# Fitting a helical minibinder to a phasin

How can a small protein grip helices where greasy side chains, small alanines and glycines, and polar groups lie side by side? Burying nonpolar surface is favorable, but burying a polar group without a partner has a cost. The target here is a phasin family protein from Rhodospirillales, and the binder has 80 residues.

Target sequence: MVAKKTTSAAAADKIEETVAAGKETVEAAVKATQDVAQKSYDQAVVLMKENAEKAQKAIYGGYDEYATLGKANYDAYVTAMNVWSKGFEAIGKELYAFSQDSVETSVEAGKSAMACKTVSDLLELQNDVSKKNYDKTIEELTKISEMSVKTANEAMKPIQDSLTGTFEKLTKPIAA

Starting binder: SKFEEFFKKVKEVVREVAEEFPDNEDIQRIAREIEGIVEILEKLVKNDSLFSAVMVVILLIDLIYHLKYLKALVLKEDDN

Predicted starting complex, target first:
């Protein structure tokens, strides 16, 4: 009795000490996640800037021909680069928001788990949380893909419109 | 390394608890589940992606949940 009770109490104390360390580790992980999200956002901005410069150089490779067509073609390139930059910025903000939402959801699930009284309740909660987090991740990947395609299409439109306008300018009006 | 120190502590405590209560099948099962979660966490903390960082937070919360459940099982043994 005394030895067993002391053993169980000692084991419970070690587990509770580990839980307390776990709570501190979660807070460190939240901070680390925020740092990675900021770093990923900063890297995405750098990559968007580099890709815009590469696109500008590729356009200028053919742009020497377009420079003779005047200001409208230059404005189309500038507009396309701005659309591209804004699209990537939006994607970066979405990833950052998703990271924050995922952390908040996980903290709330942890609080709910601490309130559960039965093993069956705890196991059901764990299953529901895991499924919800998976579904949220798939939804986010789909959203990012849609934003990427939208950004690409919107960035190409000013260039297409400029080319159409230049062609129409070179075409004689019909007997008007 | 703060994560590595924590993971070491979890594995040591769980192993000690499992050895202390060898005939309790619920404790043994939860101990193995905790060890599995730690193994996944040890791999994820080495990955520098945003997805891995988010998964680390989620699995740490799940780990704490399992530890609190293990504590409840240990205290149930004390009540006989």
């Amino acid at each position: 009795m005394v030895a067993k009770k002391t053993t169980s109490a000692a084991a419970a104390d070690k587990i509770e000490e580990t839980v307390a360390a776990g709570k501190e580790t979660v807070e460190a992980a939240v901070k680390a996640t925020q740092d990675v999200a900021q770093k990923s956002y900063d890297q995405a901005v750098v990559l968007m800037k580099e890709n815009a410069e590469k696109a500008q150089k590729a356009i200028y490779g053919g742009y020497d021909e377009y420079a003779t067509l005047g200001k409208a073609n230059y404005d189309a390139y500038v507009t396309a680069m701005n659309v591209w930059s804004k699209g990537f910025e939006a994607i970066g903000k979405e990833l950052y928001a998703f990271s924050q939402d995922s952390v908040e959801t996980s903290v709330e699930a942890g609080k709910s788990a601490m309130a559960c009284k039965t093993v069956s309740d705890l196991l059901e909660l764990q299953n529901d949380v895991s499924k919800k987090n998976y579904d949220k991740t798939i939804e986010e990947l789909t959203k990012i893909s849609e934003m990427s395609v939208k950004t690409a299409n919107e960035a190409m439109k000013p260039i297409q419109d400029s080319l159409t306008g230049t062609f129409e300018k070179l075409t004689k009006p019909i007997a008007a | 390394s703060k994560f590595e120190e924590f993971f070491k502590k979890v594995k040591e405590v769980v192993r000690e608890v499992a050895e202390e209560f060898p005939d309790n099948e619920d404790i043994q099962r939860i101990a193995r589940e905790i060890e599995g979660i730690v193994e996944i966490l040890e791999k994820l903390v080495k990955n520098d992606s945003l997805f891995s960082a988010v998964m680390v937070v989620i699995l740490l919360i799940d780990l704490i949940y399992h530890l609190k459940y293990l504590k409840a099982l240990v205290l149930k043994e004390d009540d006989n």

All structures and binding effects below are computed, and none is measured. Each mutant is built from and compared with the current lead, initially the starting binder. Edits are always in the binder, and the residues they contact belong to the target.

## F3Y/L50K/E77R

Problem: Binder Phe3 rests on target Thr25, Ala28 and Ala29, Leu50 on Val36, Ala37 and Ser99, and Glu77 pairs with Lys4. What do these edits do?

Solution: Predicted affinity falls. The pose shifts, Tyr3 loses Ala28, Lys50 only grazes Ser40 and Phe88, and Arg77 finds no steady partner. Lost packing and charge pairing may both contribute.

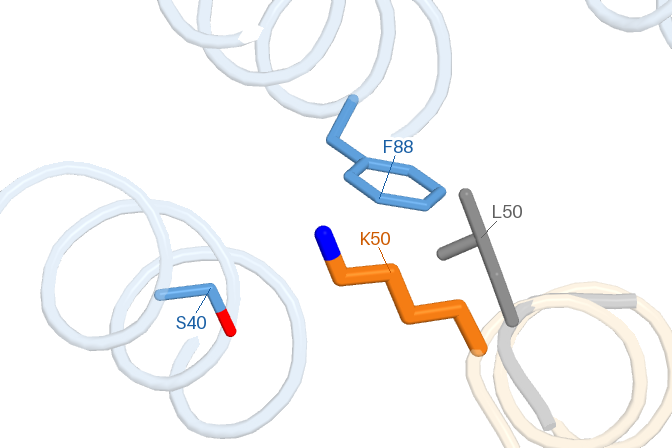
L50K near target Ser40 and Phe88, with the old binder overlaid on the new pose (old side chain gray, new orange, target blue). Each close-up shows one of several predicted models, with close polar atoms joined by dashes; some don't hold up in repeat predictions, and the text doesn't count them.

## A53H/K76M

Problem: Binder Ala53 touches target Thr33 and hydrogen-bonds to it through the backbone, while Lys76 has no steady partner. How do histidine and methionine fare?

Solution: Predicted affinity holds level, and the lead stays. His53 adds Ala32 and Val36, and Met76 reaches Val119, so extra contact need not bring a benefit.

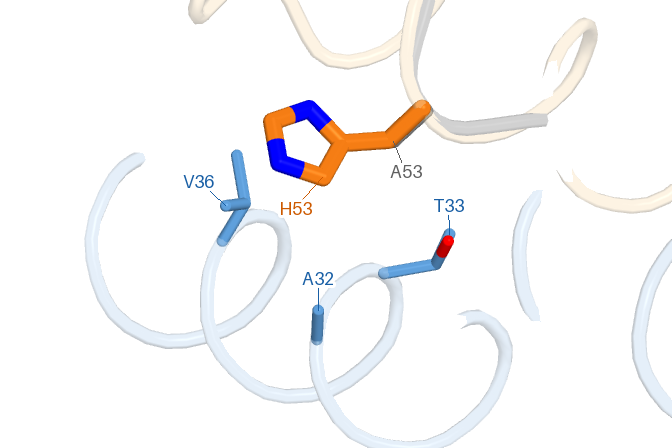
A53H with target Ala32, Thr33 and Val36, the old binder overlaid on the new pose.

## F6L/L60E/Y65F

Problem: Binder Phe6 covers target Thr18, Ala21, Gly22 and Thr25. Leu60 meets Thr25 and Val26, and Tyr65 meets Ala113 and Gln126. What follows?

Solution: The predicted loss is large, with no reliable placement of the binder. Burying Glu60 against Val26 is a plausible cause, though no edit is isolated.

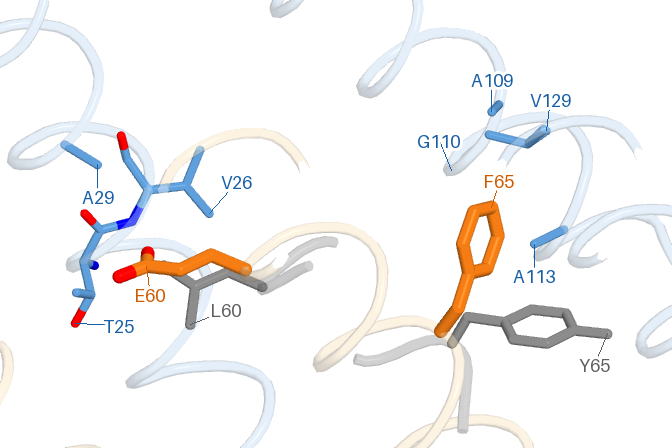
Y65F and L60E with target Thr25, Val26, Ala29, Ala109, Gly110, Ala113 and Val129.

## Y65Q/Y69F

Problem: Binder Tyr65 lies against target Ala113 and Gln126, and Tyr69 against Val119. What happens when both tyrosines change?

Solution: A predicted gain makes this mutant the current lead. In a shifted pose, Gln65 hydrogen-bonds to Ser106 and touches Val129, while Phe69 nestles among Ala113, Leu122, Leu125 and Gln126. Binder Arg29 also bonds to Gln126. The edits may cooperate, with the slimmer glutamine making room for the neighboring ring.

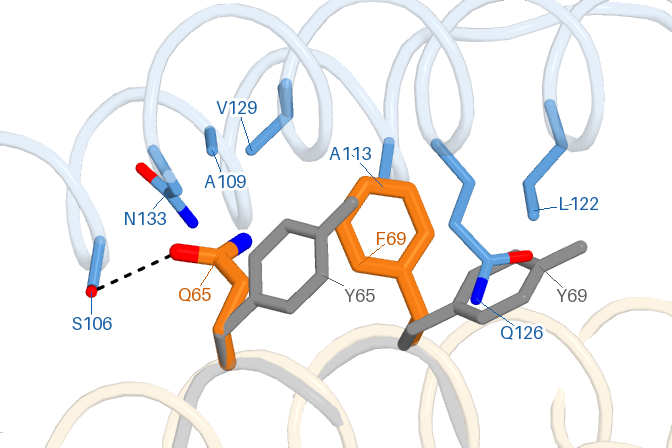
Y65Q and Y69F among target Ser106, Ala113, Leu122, Gln126 and Val129, the old binder overlaid on the new pose.

## V17W/F69M

Problem: Binder Val17 touches target Ile15, and Phe69 occupies the patch around Leu122. How do these nonpolar exchanges compare?

Solution: Predicted affinity falls sharply. Trp17 adds Ala11, but Met69 keeps only Gln126. A flexible chain probably fills the patch poorly, although the bulky tryptophan may share responsibility.

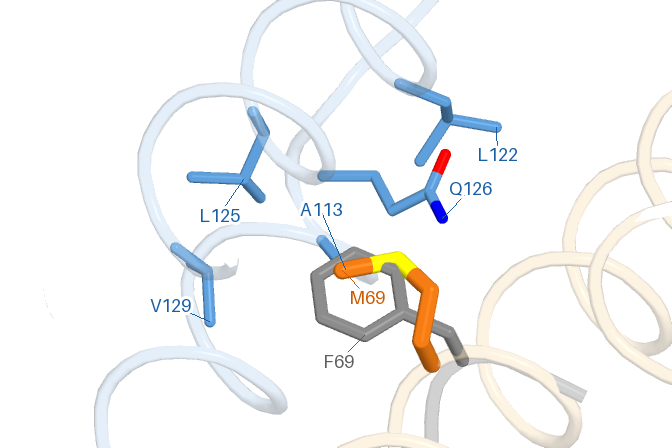
F69M with target Ala113, Leu122, Leu125, Gln126 and Val129.

## D78A

Problem: Binder Asp78 hydrogen-bonds to target Ser8. What does trimming it do?

Solution: Predicted affinity is essentially unchanged, and the lead stays. Ala78 just brushes Lys5 and Ser8, while binder Glu77 regains its salt bridge to Lys4, perhaps compensating.

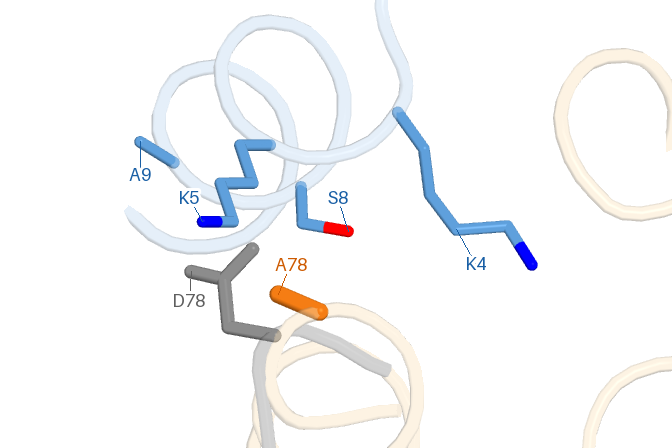
D78A with target Lys4, Lys5, Ser8 and Ala9.

## F6H

Problem: Binder Phe6 lies over target Ala21, Gly22 and Thr25. How does a more polar ring compare?

Solution: Predicted affinity rises, and F6H joins the current lead. His6 touches the same residues, so the contacts leave the gain unexplained.

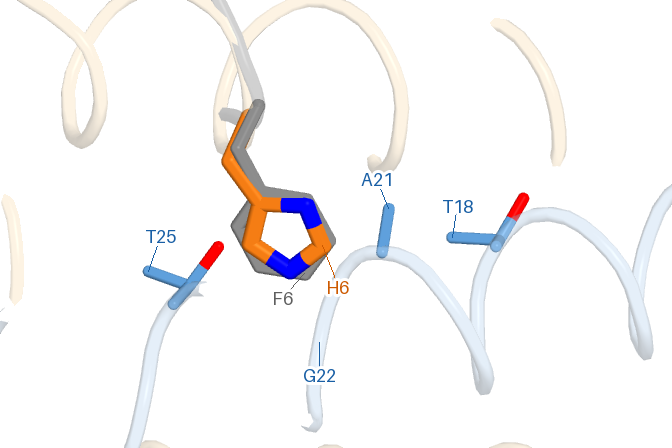
F6H with target Thr18, Ala21, Gly22 and Thr25.

## Q65F/K71G

Problem: Binder Gln65 now touches target Val129 and hydrogen-bonds to Asn133. Lys71 rests on Ala12 and Ile15 and pairs with Glu16. What results from replacing both?

Solution: A large predicted loss follows. Phe65 meets Ala109, Ala113 and Leu125 without the hydrogen bond, and Gly71 scarcely reaches Ile15. Both polar links vanish, and glycine may also loosen the helix.

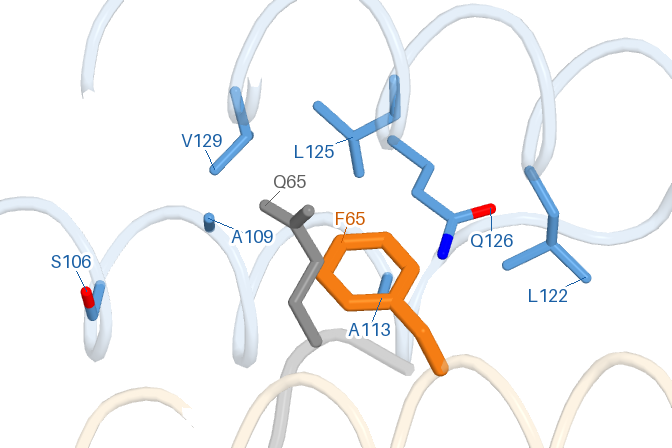
Q65F with target Ser106, Ala109, Ala113, Leu125 and Val129.

## L60F/E77D

Problem: Binder Leu60 sits against target Thr25 and Val26, and Glu77 pairs with Lys4. What if one grows and the other shortens?

Solution: Predicted affinity falls. Asp77 preserves the salt bridge, whereas Phe60 trades Val26 for Ala29, suggesting that the ring fits less well than leucine.

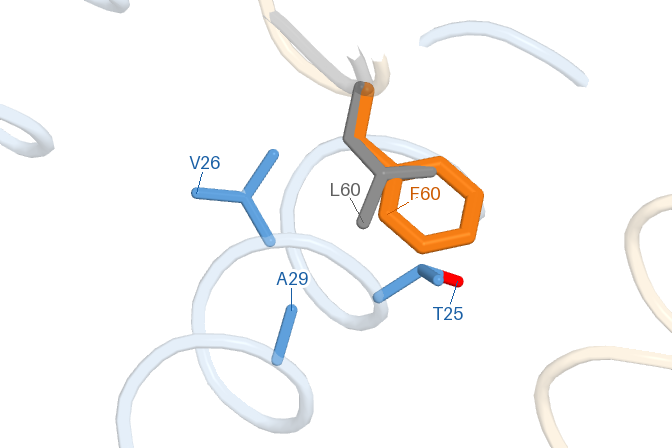
L60F with target Thr25, Val26 and Ala29.

## Q65L/V74Q

Problem: Binder Gln65 contacts target Val129 and Asn133, while Val74 rests on Ser8 and bonds to it through the backbone. What does reversing their polarities do?

Solution: Predicted affinity drops steeply, and no dependable pose emerges. Leucine cannot replace the side-chain hydrogen bond, a possible cause that cannot be separated from V74Q.

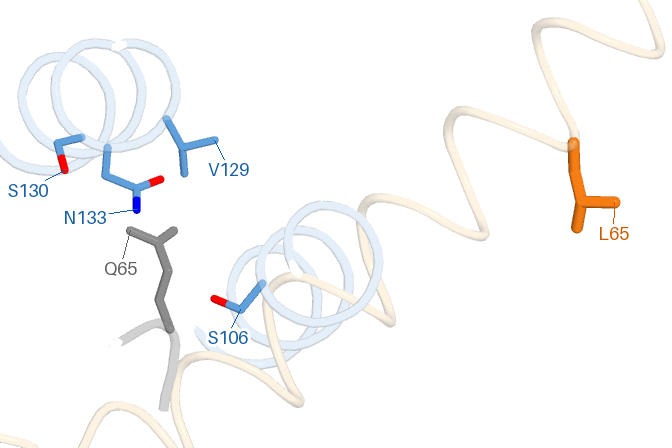
Q65L with target Ser106, Val129, Ser130 and Asn133, the mutant overlaid on the earlier pose.

## V13L/A53H/K76M

Problem: Binder Val13 touches target Lys14 and Ile15, Ala53 touches Thr33, and Lys76 now bonds to the Cys116 backbone. How does this combination fare?

Solution: There is no clear predicted change, so the lead stays. Leu13 adds Thr18, His53 adds Val36, and Met76 spreads over Cys116, Thr118, Val119 and Leu122. Losing the lysine's bond and packing by binder Val10 and Val17 may offset these additions.

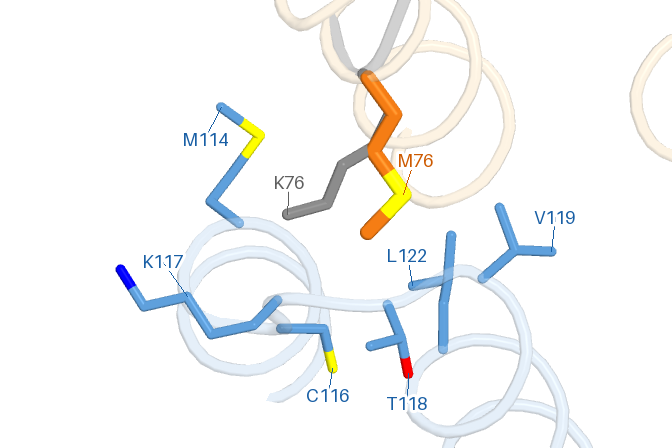
K76M with target Cys116, Thr118, Val119 and Leu122.

## E77Y

Problem: Binder Glu77 forms a salt bridge with target Lys4. What does an aromatic replacement do?

Solution: Predicted affinity stays about the same, as does the lead. Tyr77 rests on Val119 instead, suggesting that the salt bridge is replaceable.

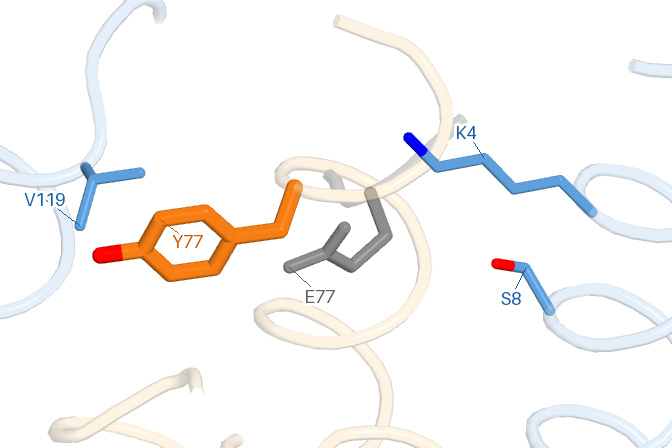
E77Y with target Lys4, Ser8 and Val119.

## H6P

Problem: Binder His6, in the first helix, covers target Ala21, Gly22 and Thr25. How does proline compare?

Solution: This edit alone brings a large predicted loss. Pro6 makes only glancing contact with Thr25 and, lacking a backbone NH, probably disturbs the helix.

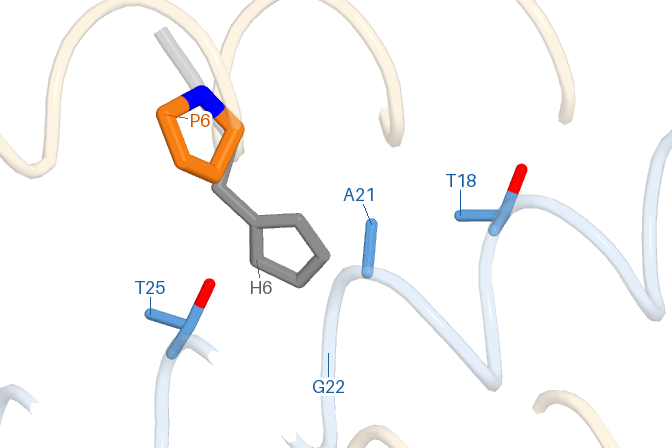
H6P with target Thr18, Ala21, Gly22 and Thr25.

## A53H/K68L/D78A

Problem: Binder Ala53 touches target Thr33, and Asp78 bonds to Ser8. Lys68 pairs with Glu16 while lying along Val19, Val107 and Gly110. What is the combined effect?

Solution: Predicted affinity rises, and the current lead takes all three edits. His53 adds Val36, Ala78 touches Lys5, and Leu68 keeps the nonpolar contacts without a charge. Earlier mutants carrying A53H or D78A were neutral, which points toward K68L without isolating it.

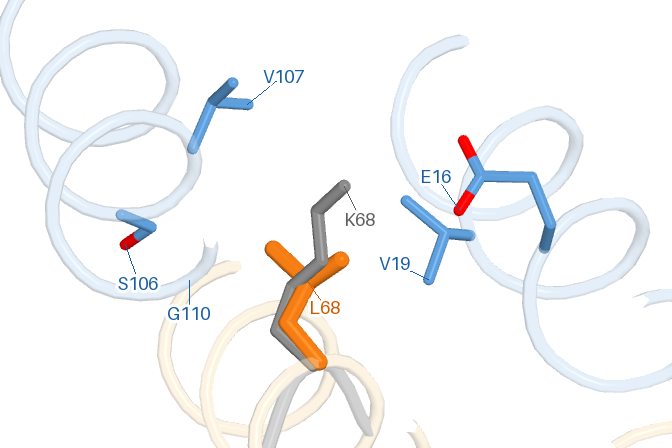
K68L with target Glu16, Val19, Ser106, Val107 and Gly110.

## L68R/F69L

Problem: Binder Leu68 contacts target Val19, Val107 and Gly110. Phe69 spans Ala109, Ala113, Leu122, Leu125 and Gln126. What do arginine and leucine do here?

Solution: The mutant suffers a large predicted loss. Arg68 loses Val107 and approaches the like-charged Lys23, while Leu69 retains only Leu122 and Gln126. Repulsion and poorer filling probably both matter.

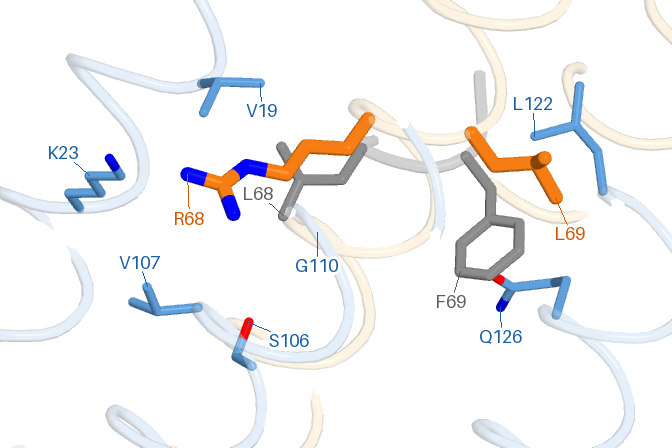
L68R and F69L with target Val19, Lys23, Val107, Gly110, Leu122 and Gln126.

## F3I/E16V/L50Y

Problem: Binder Phe3 covers target Thr25, Ala28 and Ala29, Glu16 pairs with Lys14, and Leu50 now only skims Thr33, Ile91 and nearby residues. What follows from these edits?

Solution: Predicted affinity hardly moves, and the lead is kept. Ile3 loses Ala28 and Val16 has no steady partner, but Tyr50 settles on Thr33, Ala37 and Ile91, possibly balancing them.

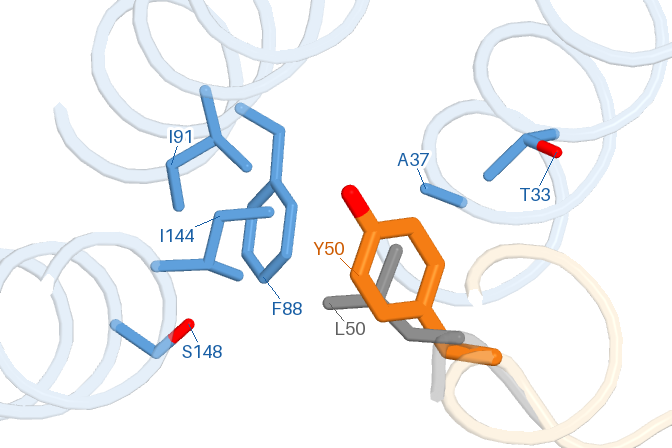
L50Y with target Thr33, Ala37, Phe88 and Ile91.

## I30E/I64Q

Problem: Binder Ile30 touches target Gln126, and Ile64 lies against Gly22 and Lys23. How do polar replacements fare?

Solution: The result is a predicted loss. Glu30 hydrogen-bonds to Gln126 and Gln64 to the Val19 backbone, but binder Arg29 and Glu33 lose their bonds to Gln126. The new bonds may not repay the cost of burying polar groups.

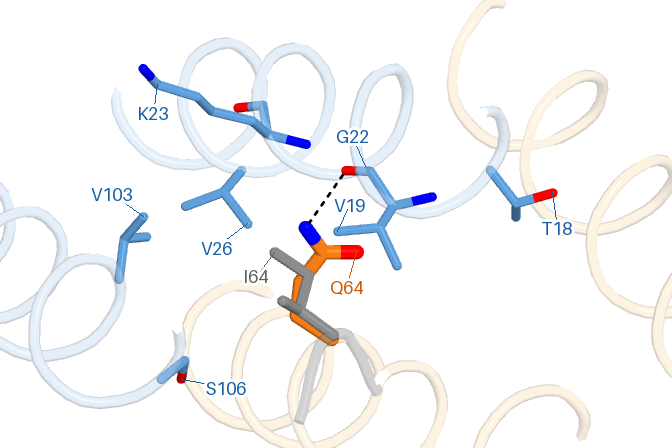
I64Q with target Thr18, Val19, Gly22, Lys23 and Val26.

## The resulting binder

The best design carries F6H/A53H/Y65Q/K68L/Y69F/D78A, with a confidently modelled interface and a large predicted gain over the start.

Final binder: SKFEEHFKKVKEVVREVAEEFPDNEDIQRIAREIEGIVEILEKLVKNDSLFSHVMVVILLIDLIQHLLFLKALVLKEADN

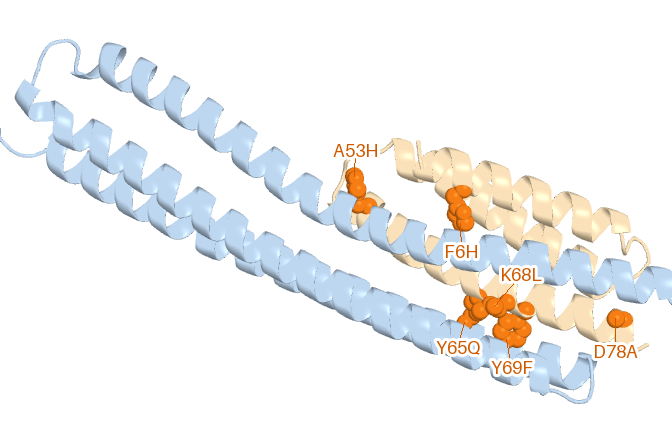
The final complex, with the target pale blue, the binder pale orange and side chains that differ from the start as orange spheres.

## What this target wants

The predictions favor a largely nonpolar face on the binder's third helix: Leu60 against target Val26, Ile64 against Gly22, Leu68 against Val19 and Val107, and Phe69 across Ala113, Leu122 and Leu125. Within that face, they favor Gln65, which can hydrogen-bond to target Ser106 or Asn133. These preferences are inferred from combined edits, whereas the preference for His6 over target Gly22 comes from a single edit.

Binder positions 53 and 76 to 78 appear more tolerant. The predictions argue against proline at 6 and, less directly, against charge or bulk at 60, nonpolar replacements at 65, arginine at 68, smaller nonaromatic side chains at 69 and glycine at 71.